# An antibody Fv against a Thermoactinomycetaceae signal transducing protein

## The starting interface

The starting design is an antibody Fv that sits with both chains against a signal transducing protein from Thermoactinomycetaceae. All structures and binding outcomes here are computed predictions, not measurements.

Target: MLFREKMIVIHQSFGTPRVLYSLRNRLERHNIHSELRIHRGKKQWTTCQLLVPKKEYPKALELLNRYKKELEQA

Starting design: VH: QVQLQQSGPRLVRPSQTLSLTCAISGDSITNTLYAWNWIRQSPSRGLEWLGYTDYDGKWRNDYAVSVKSRITVNPDTSRNQFTLQLNSVTPEDTALYYCARDLKIGAFMYWGQGTLVTVSS VL: QSALTQPASVSGSPGQSITISCTGTSSDTRYVDYASWYQQHPDKAPKVLLYYASERRSGVSSRFSGSKSGNTASLTISGLQAEDQADYHCSSKLNDNTWVFGGGTKLTVL

The predicted pose of the binder on its target:
Amino acid sequence: MLFREKMIVIHQSFGTPRVLYSLRNRLERHNIHSELRIHRGKKQWTTCQLLVPKKEYPKALELLNRYKKELEQA
Amino acid sequence: QVQLQQSGPRLVRPSQTLSLTCAISGDSITNTLYAWNWIRQSPSRGLEWLGYTDYDGKWRNDYAVSVKSRITVNPDTSRNQFTLQLNSVTPEDTALYYCARDLKIGAFMYWGQGTLVTVSS
Amino acid sequence: QSALTQPASVSGSPGQSITISCTGTSSDTRYVDYASWYQQHPDKAPKVLLYYASERRSGVSSRFSGSKSGNTASLTISGLQAEDQADYHCSSKLNDNTWVFGGGTKLTVL
Repeated sequence: MLFREKMIVIHQSFGTPRVLYSLRNRLERHNIHSELRIHRGKKQWTTCQLLVPKKEYPKALELLNRYKKELEQA
Repeated sequence: QVQLQQSGPRLVRPSQTLSLTCAISGDSITNTLYAWNWIRQSPSRGLEWLGYTDYDGKWRNDYAVSVKSRITVNPDTSRNQFTLQLNSVTPEDTALYYCARDLKIGAFMYWGQGTLVTVSS
Repeated sequence: QSALTQPASVSGSPGQSITISCTGTSSDTRYVDYASWYQQHPDKAPKVLLYYASERRSGVSSRFSGSKSGNTASLTISGLQAEDQADYHCSSKLNDNTWVFGGGTKLTVL
């Protein structure tokens, strides 16, 4: 992509990425491109990162925080 | 909305197996966003995470090193519950046992009511 | 031995701020990002206050805040009140699938 913006980490979690797939899907439904990166370390240390374009960060953060509250209450 | 209701015996003899059940209402044990845990608490060791089960296309388990050789956590989808089985108990296993649901990116937000289990002759 | 070290007790007077530490034994600082804090009153199950070091659960007072630095996560309670007298536990992941709790801290409000 010739005009790809700088991607920054908006959320990082430890272990299985299942919930991060759910977060990514929420962002994509609001037309925010996101990338999921999985880093498998030694001794069962897996880090999962969700990244968004820098310019989308404020909107993405608001959506993510709202969704986290929904999951807390579920 | 989500509630975890515990059941099981209060007294277990040394060398026997401790078995506890946690029944889930308001959610399904197959919900892939959550994991289902056992945690115990004693004056000498404080809170101690014991193990979990979850579903992510297949059932998974892992356990604390301190009990790994003696513990099993089993799901029961037909009854929407999960069990703790701890073999070969000693008086040091006397504790208040809790089940808890964790949101895999969060913390233990829902706990059962607790079951005090005494291990003695 | 717990992999997370907390002070056994702390105390403060109403209106003061207090801080409870939770220090890991590893040089890997990633686990402080996943620290969670629980309040426990006598004869009650623990109640989560904070997770991911500083995220407050819905309904938890903003007097409770969390921070991290190096290998230590911290819980700060500002404007201390009598009902804050309780046990406080930190927790984090030990690896992908396992959890650990600190030894707990008894807070006394004088």

The prefixes H: and L: mark the binder's heavy and light chains, each numbered sequentially; unprefixed residues belong to the target. The light chain covers the strand and loop from His11 to Gly15, along with Gln44 to Thr46. The heavy chain meets Arg18 and Val19, where a loop enters a helix. Both reach the target's C-terminal helix. Each variant is built on, and compared with, the best design so far, called the incumbent.

## Phe14, Arg18 and the C-terminal helix

Variant 1 is H:T32K/H:R60T/L:D33E/L:K93R. Initially, H:Thr32 rests against Arg18 and L:Lys93 against Phe14, while H:Arg60 and L:Asp33 graze Thr16 and Gln12, respectively. The variant is superior by the score and becomes the incumbent. L:Glu33 joins L:Arg93 against Phe14, whereas the heavy-chain replacements make little contact. The backbones of H:Tyr55 and L:Leu94 gain hydrogen bonds to Arg18 and Trp45, although L:Tyr34 loses one to Ser13. Fuller coverage of Phe14 may contribute, but no replacement is isolated.

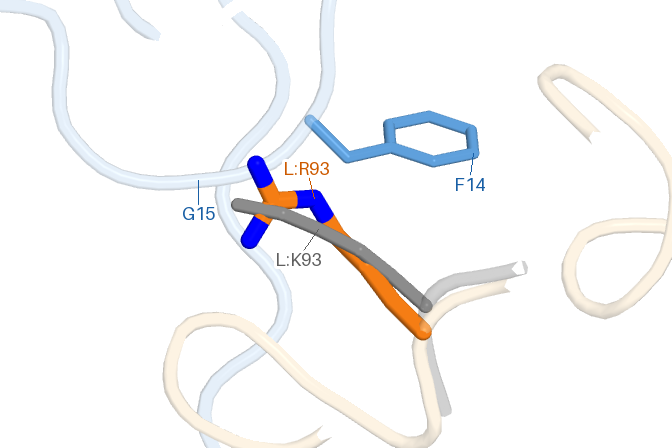
L:K93R beside Phe14 and Gly15, with the old side chain gray, the new one orange and target residues blue. In every panel, a dashed line is a polar contact in that particular model; the text counts only contacts that most of the models share.

Variant 2, H:L33W/H:D56E/H:R101S/L:S58W, alters the packing of H:Leu33 on Val19, the H:Asp56 salt bridge to Arg18, and hydrogen bonds from H:Arg101 to the Ala74 backbone and from L:Ser58 to Glu72. It is predicted to be strongly deleterious, and no reliable binding arrangement emerges. Serine probably cannot reach Ala74, and the tryptophans may crowd the interface.

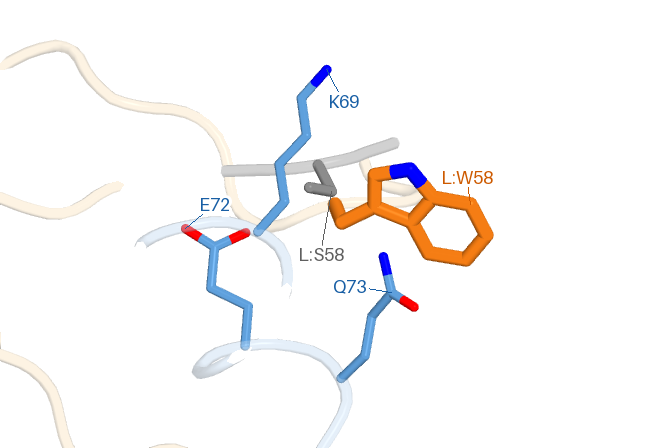
L:S58W near Lys69, Glu72 and Gln73.

In variant 3, H:I105V/H:M109N/L:N95V, the affected contacts are H:Ile105 with Val19 and Lys68, H:Met109 with Glu72, and L:Asn95 with Gln44. The combination is computed to be highly unfavorable. Its placement is uncertain, so reduced packing by the shorter heavy-chain side chains is only a possible cause.

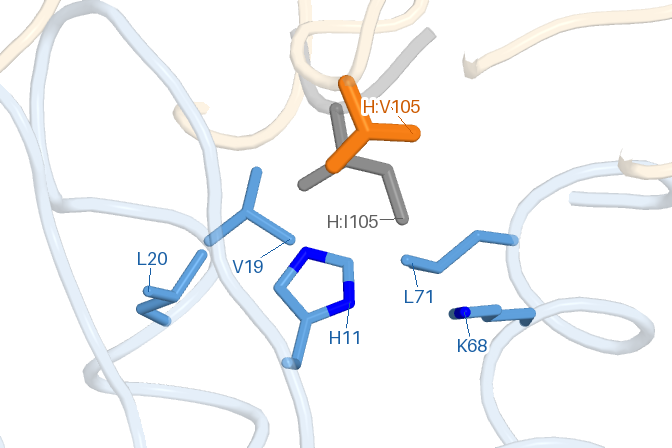
H:I105V overlaid on the incumbent's pose, with Val19, Leu20, Lys68 and Leu71.

Variant 4, H:I105M/H:Y110V/L:Y52K, replaces the same isoleucine and two tyrosines: H:Tyr110 hydrogen-bonds to the Glu72 backbone, and L:Tyr52 to His11 and the Gln12 backbone. It is inferior by the score and yields no dependable pose. The tyrosines' combination of a broad ring and a hydroxyl may be hard to replace.

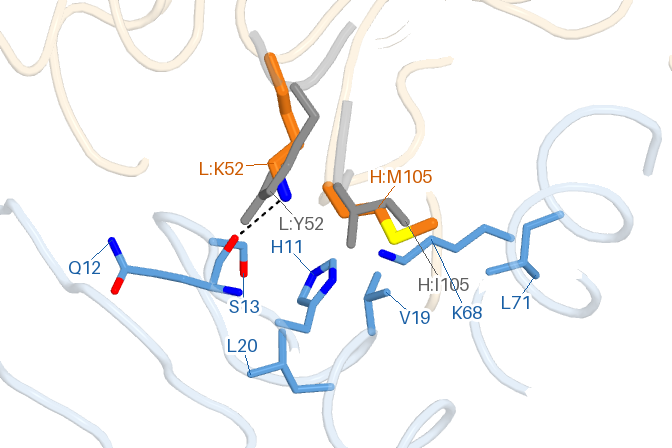
H:I105M/L:Y52K with His11, Gln12, Val19 and Lys68.

Variant 5 is H:K104W/L:E33Y/L:N97R. H:Lys104 lies against the similarly charged Arg18, L:Glu33 contacts Phe14, and L:Asn97 has no stable partner. The set is predicted to be neutral, so the incumbent stays. H:Trp104 packs against Val19, Lys68 and Leu71, and L:Tyr33 remains on Phe14. Lost hydrogen bonds, from L:Tyr34 to Gln12 and from L:Leu94 to Trp45, may offset the added burial.

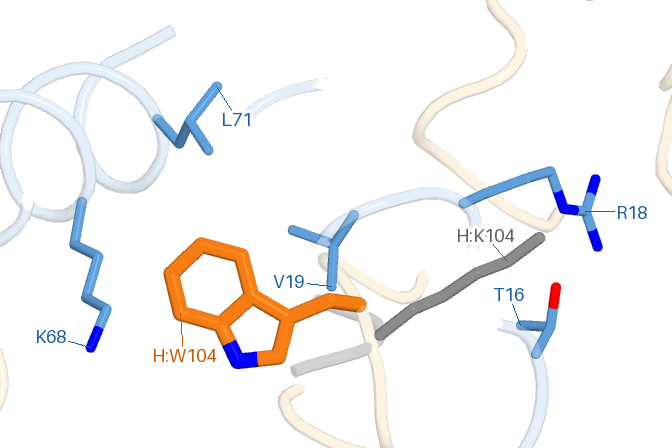
H:K104W among Arg18, Val19, Lys68 and Leu71.

Variant 6, H:Y34R/H:R101K/H:K104G/H:Y110E, changes that lysine again, together with H:Tyr34, H:Arg101 and H:Tyr110, which hydrogen-bond to the backbone at Leu71, Ala74 and Glu72, respectively. The result is computed to be unfavorable. Those bonds disappear, and the new residues at most brush the target. Extra packing by H:Leu33 and H:Leu103 apparently does not compensate for releasing the helix end.

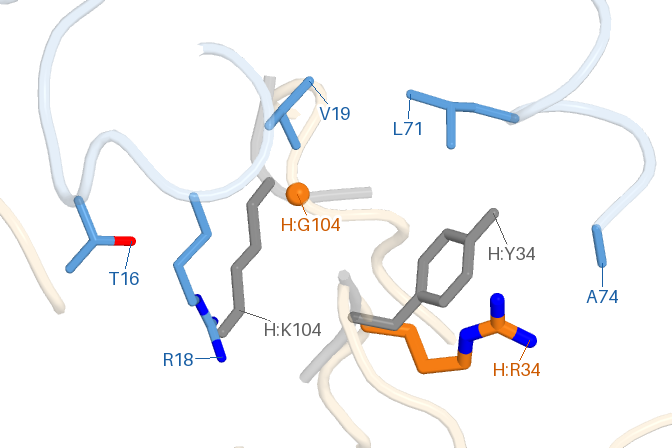
H:K104G/H:Y34R with Arg18, Val19, Leu71 and Ala74.

Variant 7, H:Y34F/H:D56Y, removes the H:Tyr34 hydroxyl that bonds to Leu71 and the H:Asp56 charge that pairs with Arg18. This pair is predicted to be beneficial and is carried forward. H:Phe34 only skims Leu71 and Ala74, while H:Tyr56 lies against Arg18. H:Lys104 stops packing on Arg18, and L:Arg93 gains contact with Trp45. An aromatic ring can suit arginine's flat, charged group, which may explain the gain, though neither replacement is tested alone.

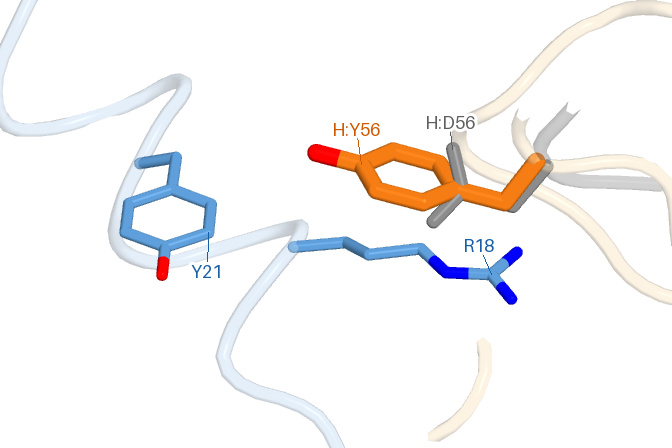
H:D56Y beside Arg18 and Tyr21.

## The segment from Gln12 to Val19

Variant 8 is H:K104I/H:I105E/L:Y34A. In the new incumbent, H:Lys104 grazes Thr16 and H:Ile105 has no persistent contact, while L:Tyr34 covers Gln12 to Phe14 and hydrogen-bonds to Gln12. By the score, the variant is inferior. H:Ile104 reaches Val19, H:Glu105 makes only glancing contacts, and L:Ala34 retains just Phe14. L:Tyr52 also releases Gln12, suggesting that strand contacts are surrendered with little in return.

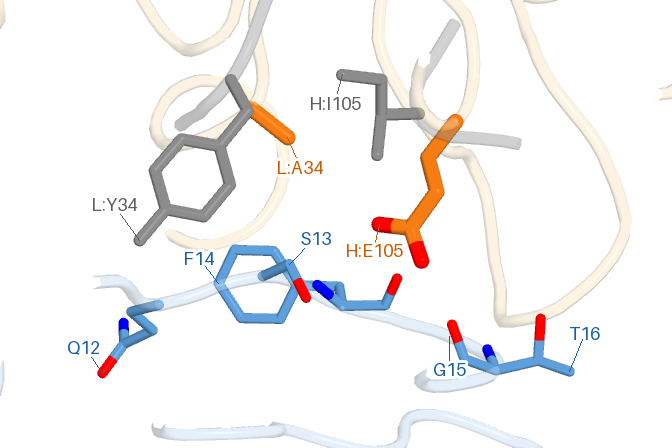
H:I105E/L:Y34A along Gln12 to Thr16.

Variant 9, H:L33I/H:Y56R/L:E33D/L:Y34F, changes the residues that meet Val19, Arg18, Phe14 and the Gln12 strand, in that order. It is computed to be strongly unfavorable. H:Ile33 shifts to Leu71, L:Asp33 leaves Phe14, and L:Phe34 keeps its packing without the hydrogen bonds. L:Arg93 loses its bond to the Phe14 backbone. H:Arg56 contacts Thr16 but lies near Arg18, so repulsion may compound these losses.

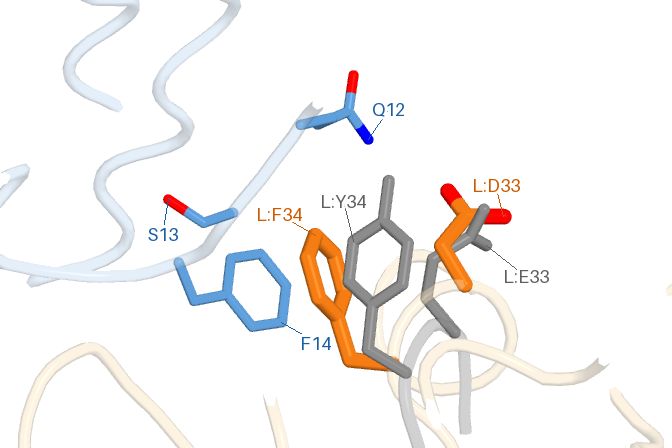
L:Y34F/L:E33D beside Gln12, Ser13 and Phe14.

Variant 10, H:K32T/H:K104I/H:I105E, reverts H:Lys32, whose backbone bonds to Arg18, and replaces the scarcely engaged H:Lys104 and H:Ile105. The predicted effect is deleterious. H:Thr32 preserves the backbone bond, H:Ile104 meets Val19, and H:Glu105 hydrogen-bonds to Ser13. Packing is gained at Tyr21 and Ser22 and lost between L:Tyr52 and Gln12. These contacts do not readily explain the decline.

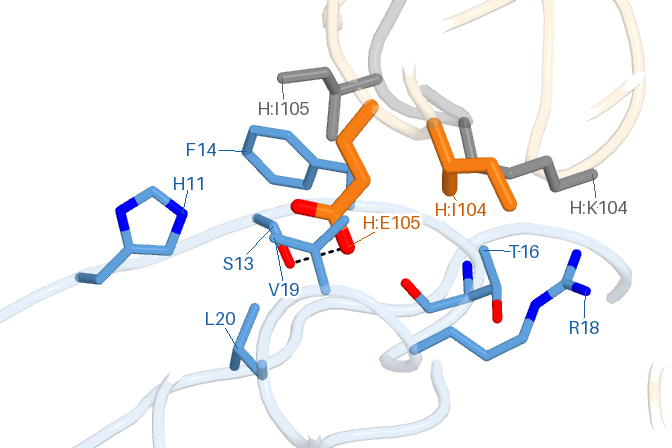
H:I105E/H:K104I with Ser13, Thr16, Arg18 and Val19.

In variant 11, L:Y34V/L:R56P/L:R93Y, the outgoing L:Tyr34 bonds to Gln12, and the L:Arg56 backbone to Lys69. L:Arg93 bonds to the Phe14 backbone while lying against Phe14 and Trp45. The variant is far inferior by the score and cannot be placed reliably. Lost polar groups or a backbone constrained by proline could be responsible.

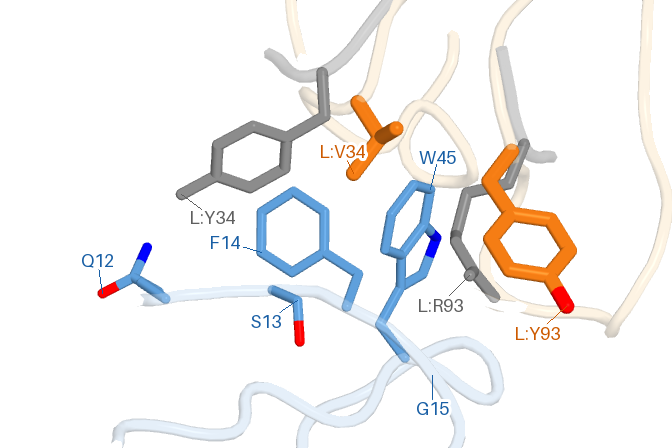
L:R93Y/L:Y34V overlaid on the incumbent's pose, with Gln12, Phe14 and Trp45.

Variant 12, H:K104I/H:I105G/L:R93M, changes the two loosely engaged CDR-H3 residues and the arginine spanning Phe14 and Trp45. It is predicted to be markedly deleterious. H:Ile104 contacts Thr16 and Arg18, H:Gly105 hardly reaches Phe14, and L:Tyr52 lets go of Gln12. L:Met93 keeps only the Phe14 packing, suggesting that a nonpolar chain reproduces just part of arginine's role.

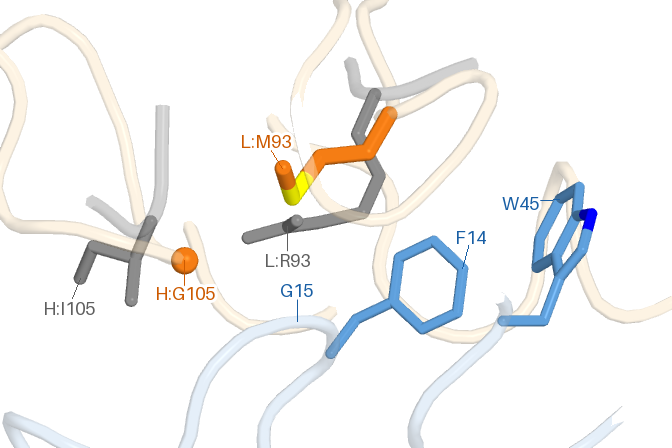
L:R93M/H:I105G near Phe14, Gly15 and Trp45.

Variant 13 is H:K104I/H:I105E alone, at positions whose only contact is a light touch on Thr16. The pair is computed to be unfavorable. H:Ile104 grazes Val19, while H:Glu105 bonds to Ser13 and packs against Ser13 and Val19. The contacts offer no clear cause, although one hydrogen bond may not repay partial burial of a charge.

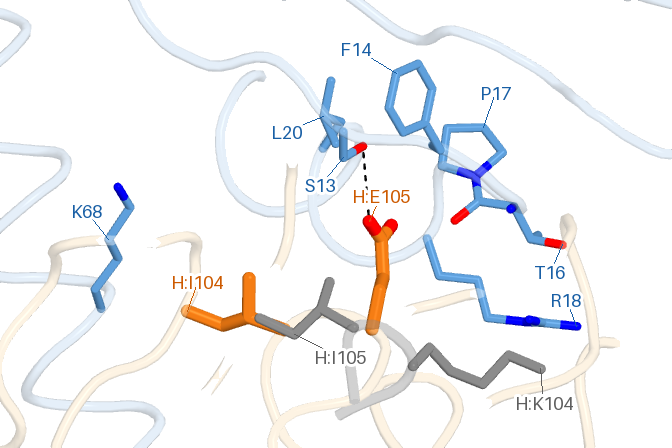
H:I105E/H:K104I with Ser13, Phe14, Thr16 and Arg18.

## The light-chain loops and neighboring CDR-H3

Variant 14 is H:D102L/L:V32A/L:Y34A/L:R93A. H:Asp102 and L:Val32 lack stable target contacts, whereas L:Tyr34 and L:Arg93 together cover Gln12 to Phe14 and Trp45. It proves inferior by the score. The first two positions remain unengaged, L:Ala34 touches Phe14, and L:Ala93 scarcely reaches Trp45. With L:Tyr52 also leaving Gln12, thinner coverage of this surface is the likely cost.

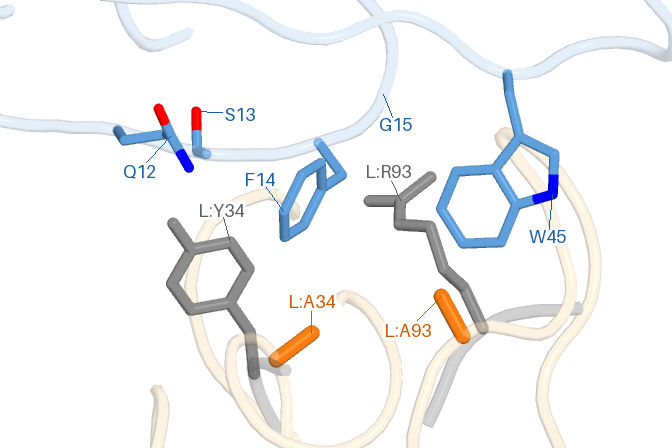
L:Y34A/L:R93A with Gln12, Phe14 and Trp45.

Variant 15 is L:R30L/L:R57V/L:R93L/L:N95S. L:Arg30 and L:Arg93 both lie against Phe14 and Trp45, L:Arg57 brushes Lys69 and Glu72, and L:Asn95 meets Gln44. These replacements are predicted to be severely deleterious, leaving no credible pose. The aromatic patch may favor arginine over leucine, although the simultaneous changes obscure the cause.

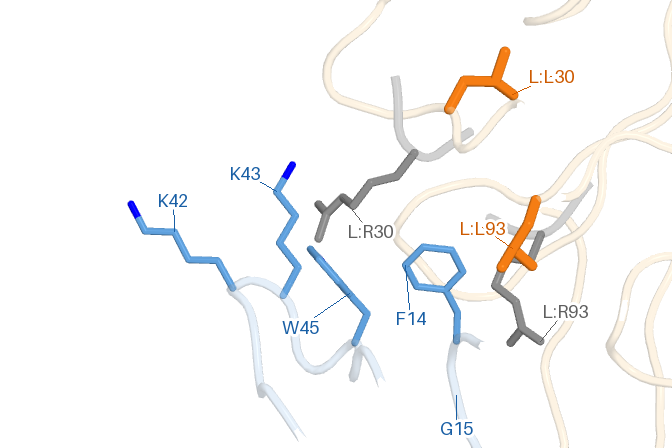
L:R30L/L:R93L near Phe14, Lys42 and Trp45.

Variant 16 is H:F34Y/L:Y51H/L:L94F. H:Phe34 skims Leu71 and Ala74, the framework residue L:Tyr51 packs and hydrogen-bonds with Glu72, and the L:Leu94 backbone bonds to Trp45. The computed outcome is highly unfavorable, with the complex poorly defined. Because earlier incumbents accommodate H:Tyr34, the light-chain replacements are likelier causes; histidine may fall short of Glu72.

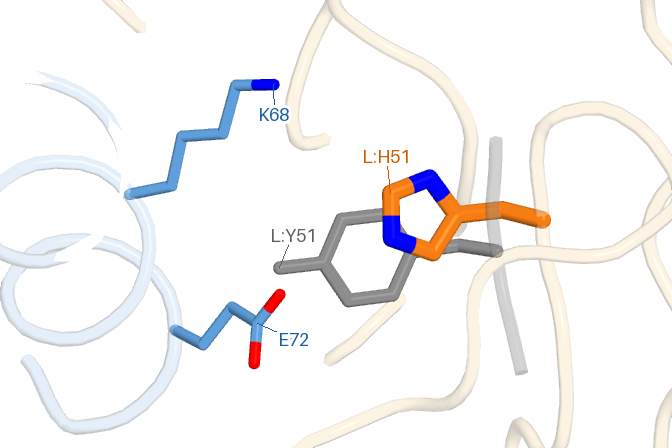
L:Y51H beside Lys68 and Glu72.

Variant 17, H:K104I/L:T29S/L:Y34A/L:R93A, shortens the tyrosine and arginine on Phe14 and replaces both the lysine near Thr16 and the unengaged L:Thr29. It is greatly inferior by the score. H:Ile104 meets Val19 and L:Ala93 meets Phe14, but L:Ser29 and L:Ala34 have no lasting contacts, and L:Leu94 loses its bond to Trp45. Depleted light-chain hydrogen bonding is again a plausible reason.

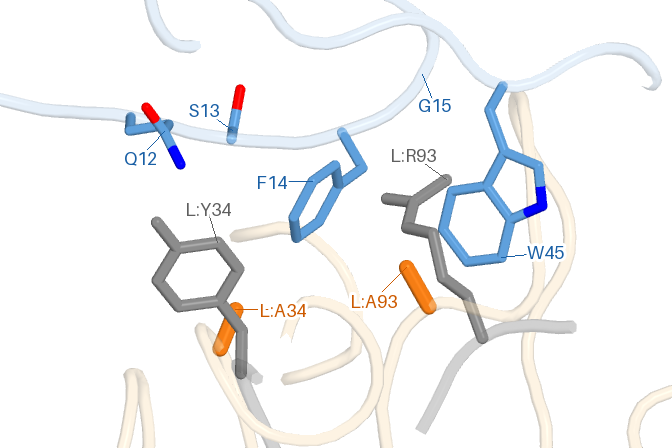
L:Y34A/L:R93A beside Gln12 to Gly15 and Trp45.

Variant 18 is H:I105E/L:Y34A/L:S54N. Neither H:Ile105 nor L:Ser54 contacts the target steadily, while L:Tyr34 covers Gln12 to Phe14. The combination is predicted to be beneficial and becomes the incumbent. H:Glu105 nestles against Phe14 and Thr16 to Val19, hydrogen-bonding to the backbone of Arg18, Val19 and Leu20. L:Ala34 meets Phe14 and Trp45, L:Asn54 stays unengaged, and L:Tyr52 exchanges Gln12 for Lys68.

The glutamate probably caps the start of the helix, where free backbone NH groups suit a carboxylate. The other glutamate variants all lack these bonds and carry H:K104I. Variant 8 differs only in having that replacement and lacking L:S54N, so retaining H:Lys104 may permit the cap, although a role for L:Asn54 cannot be excluded.

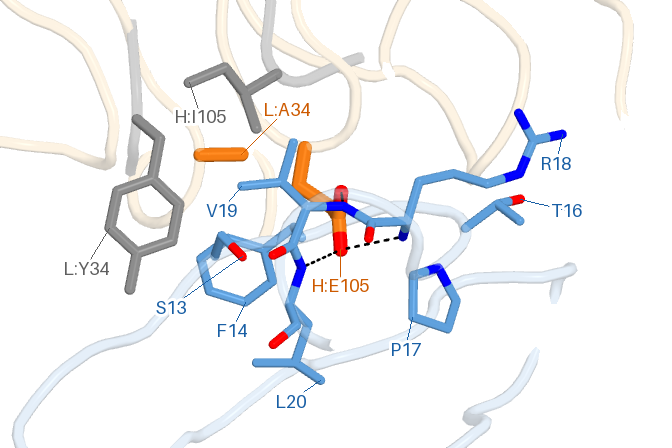
H:I105E/L:Y34A with Phe14 and Thr16 to Leu20.

## The interface as a whole

Variant 18 is the overall best, far superior to the start by the score, with a confidently predicted interface. It carries H:T32K/H:Y34F/H:D56Y/H:R60T/H:I105E and L:D33E/L:Y34A/L:S54N/L:K93R.

Final design: VH: QVQLQQSGPRLVRPSQTLSLTCAISGDSITNKLFAWNWIRQSPSRGLEWLGYTDYYGKWTNDYAVSVKSRITVNPDTSRNQFTLQLNSVTPEDTALYYCARDLKEGAFMYWGQGTLVTVSS VL: QSALTQPASVSGSPGQSITISCTGTSSDTRYVEAASWYQQHPDKAPKVLLYYANERRSGVSSRFSGSKSGNTASLTISGLQAEDQADYHCSSRLNDNTWVFGGGTKLTVL

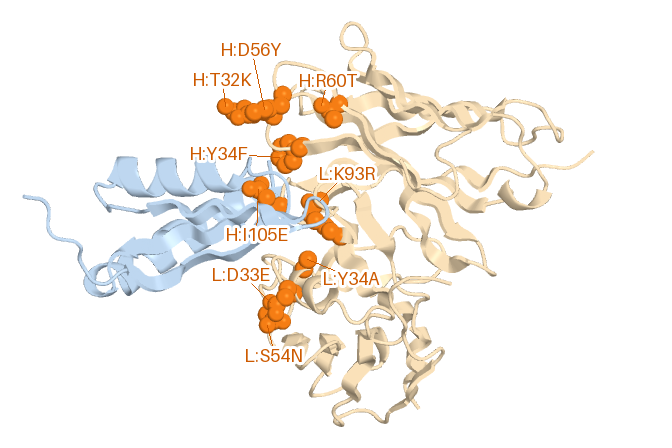
The final complex, with the target pale blue, the binder pale orange and side chains that differ from the start as orange spheres.

The predictions favor an acidic side chain at H:105 that reaches the backbone of Arg18 to Leu20, an arrangement seen with lysine at H:104 and a small residue at L:34. Around it, Arg18 takes an aromatic partner, H:Tyr56, and an acidic one, H:Asp54, while H:Leu33 and H:Leu103 provide nonpolar packing for Val19.

On the light-chain side, they favor L:Arg93 against Phe14 and Trp45, supported by L:Arg30 on Trp45 and by L:Asp96 bonding to Gln44 and Thr46. The target's C-terminal region is held by hydrogen bonds from L:Tyr51, L:Ser58, H:Arg101 and H:Tyr110, and by a salt bridge from L:Glu55 to Lys68.

Although every replacement is tested in combination, the predictions argue against isoleucine at H:104, positive charge at H:56, replacing L:Arg93, and stripping the hydrogen bonds to Glu72 and Ala74. They favor giving up L:Tyr34 only where the glutamate cap forms as well.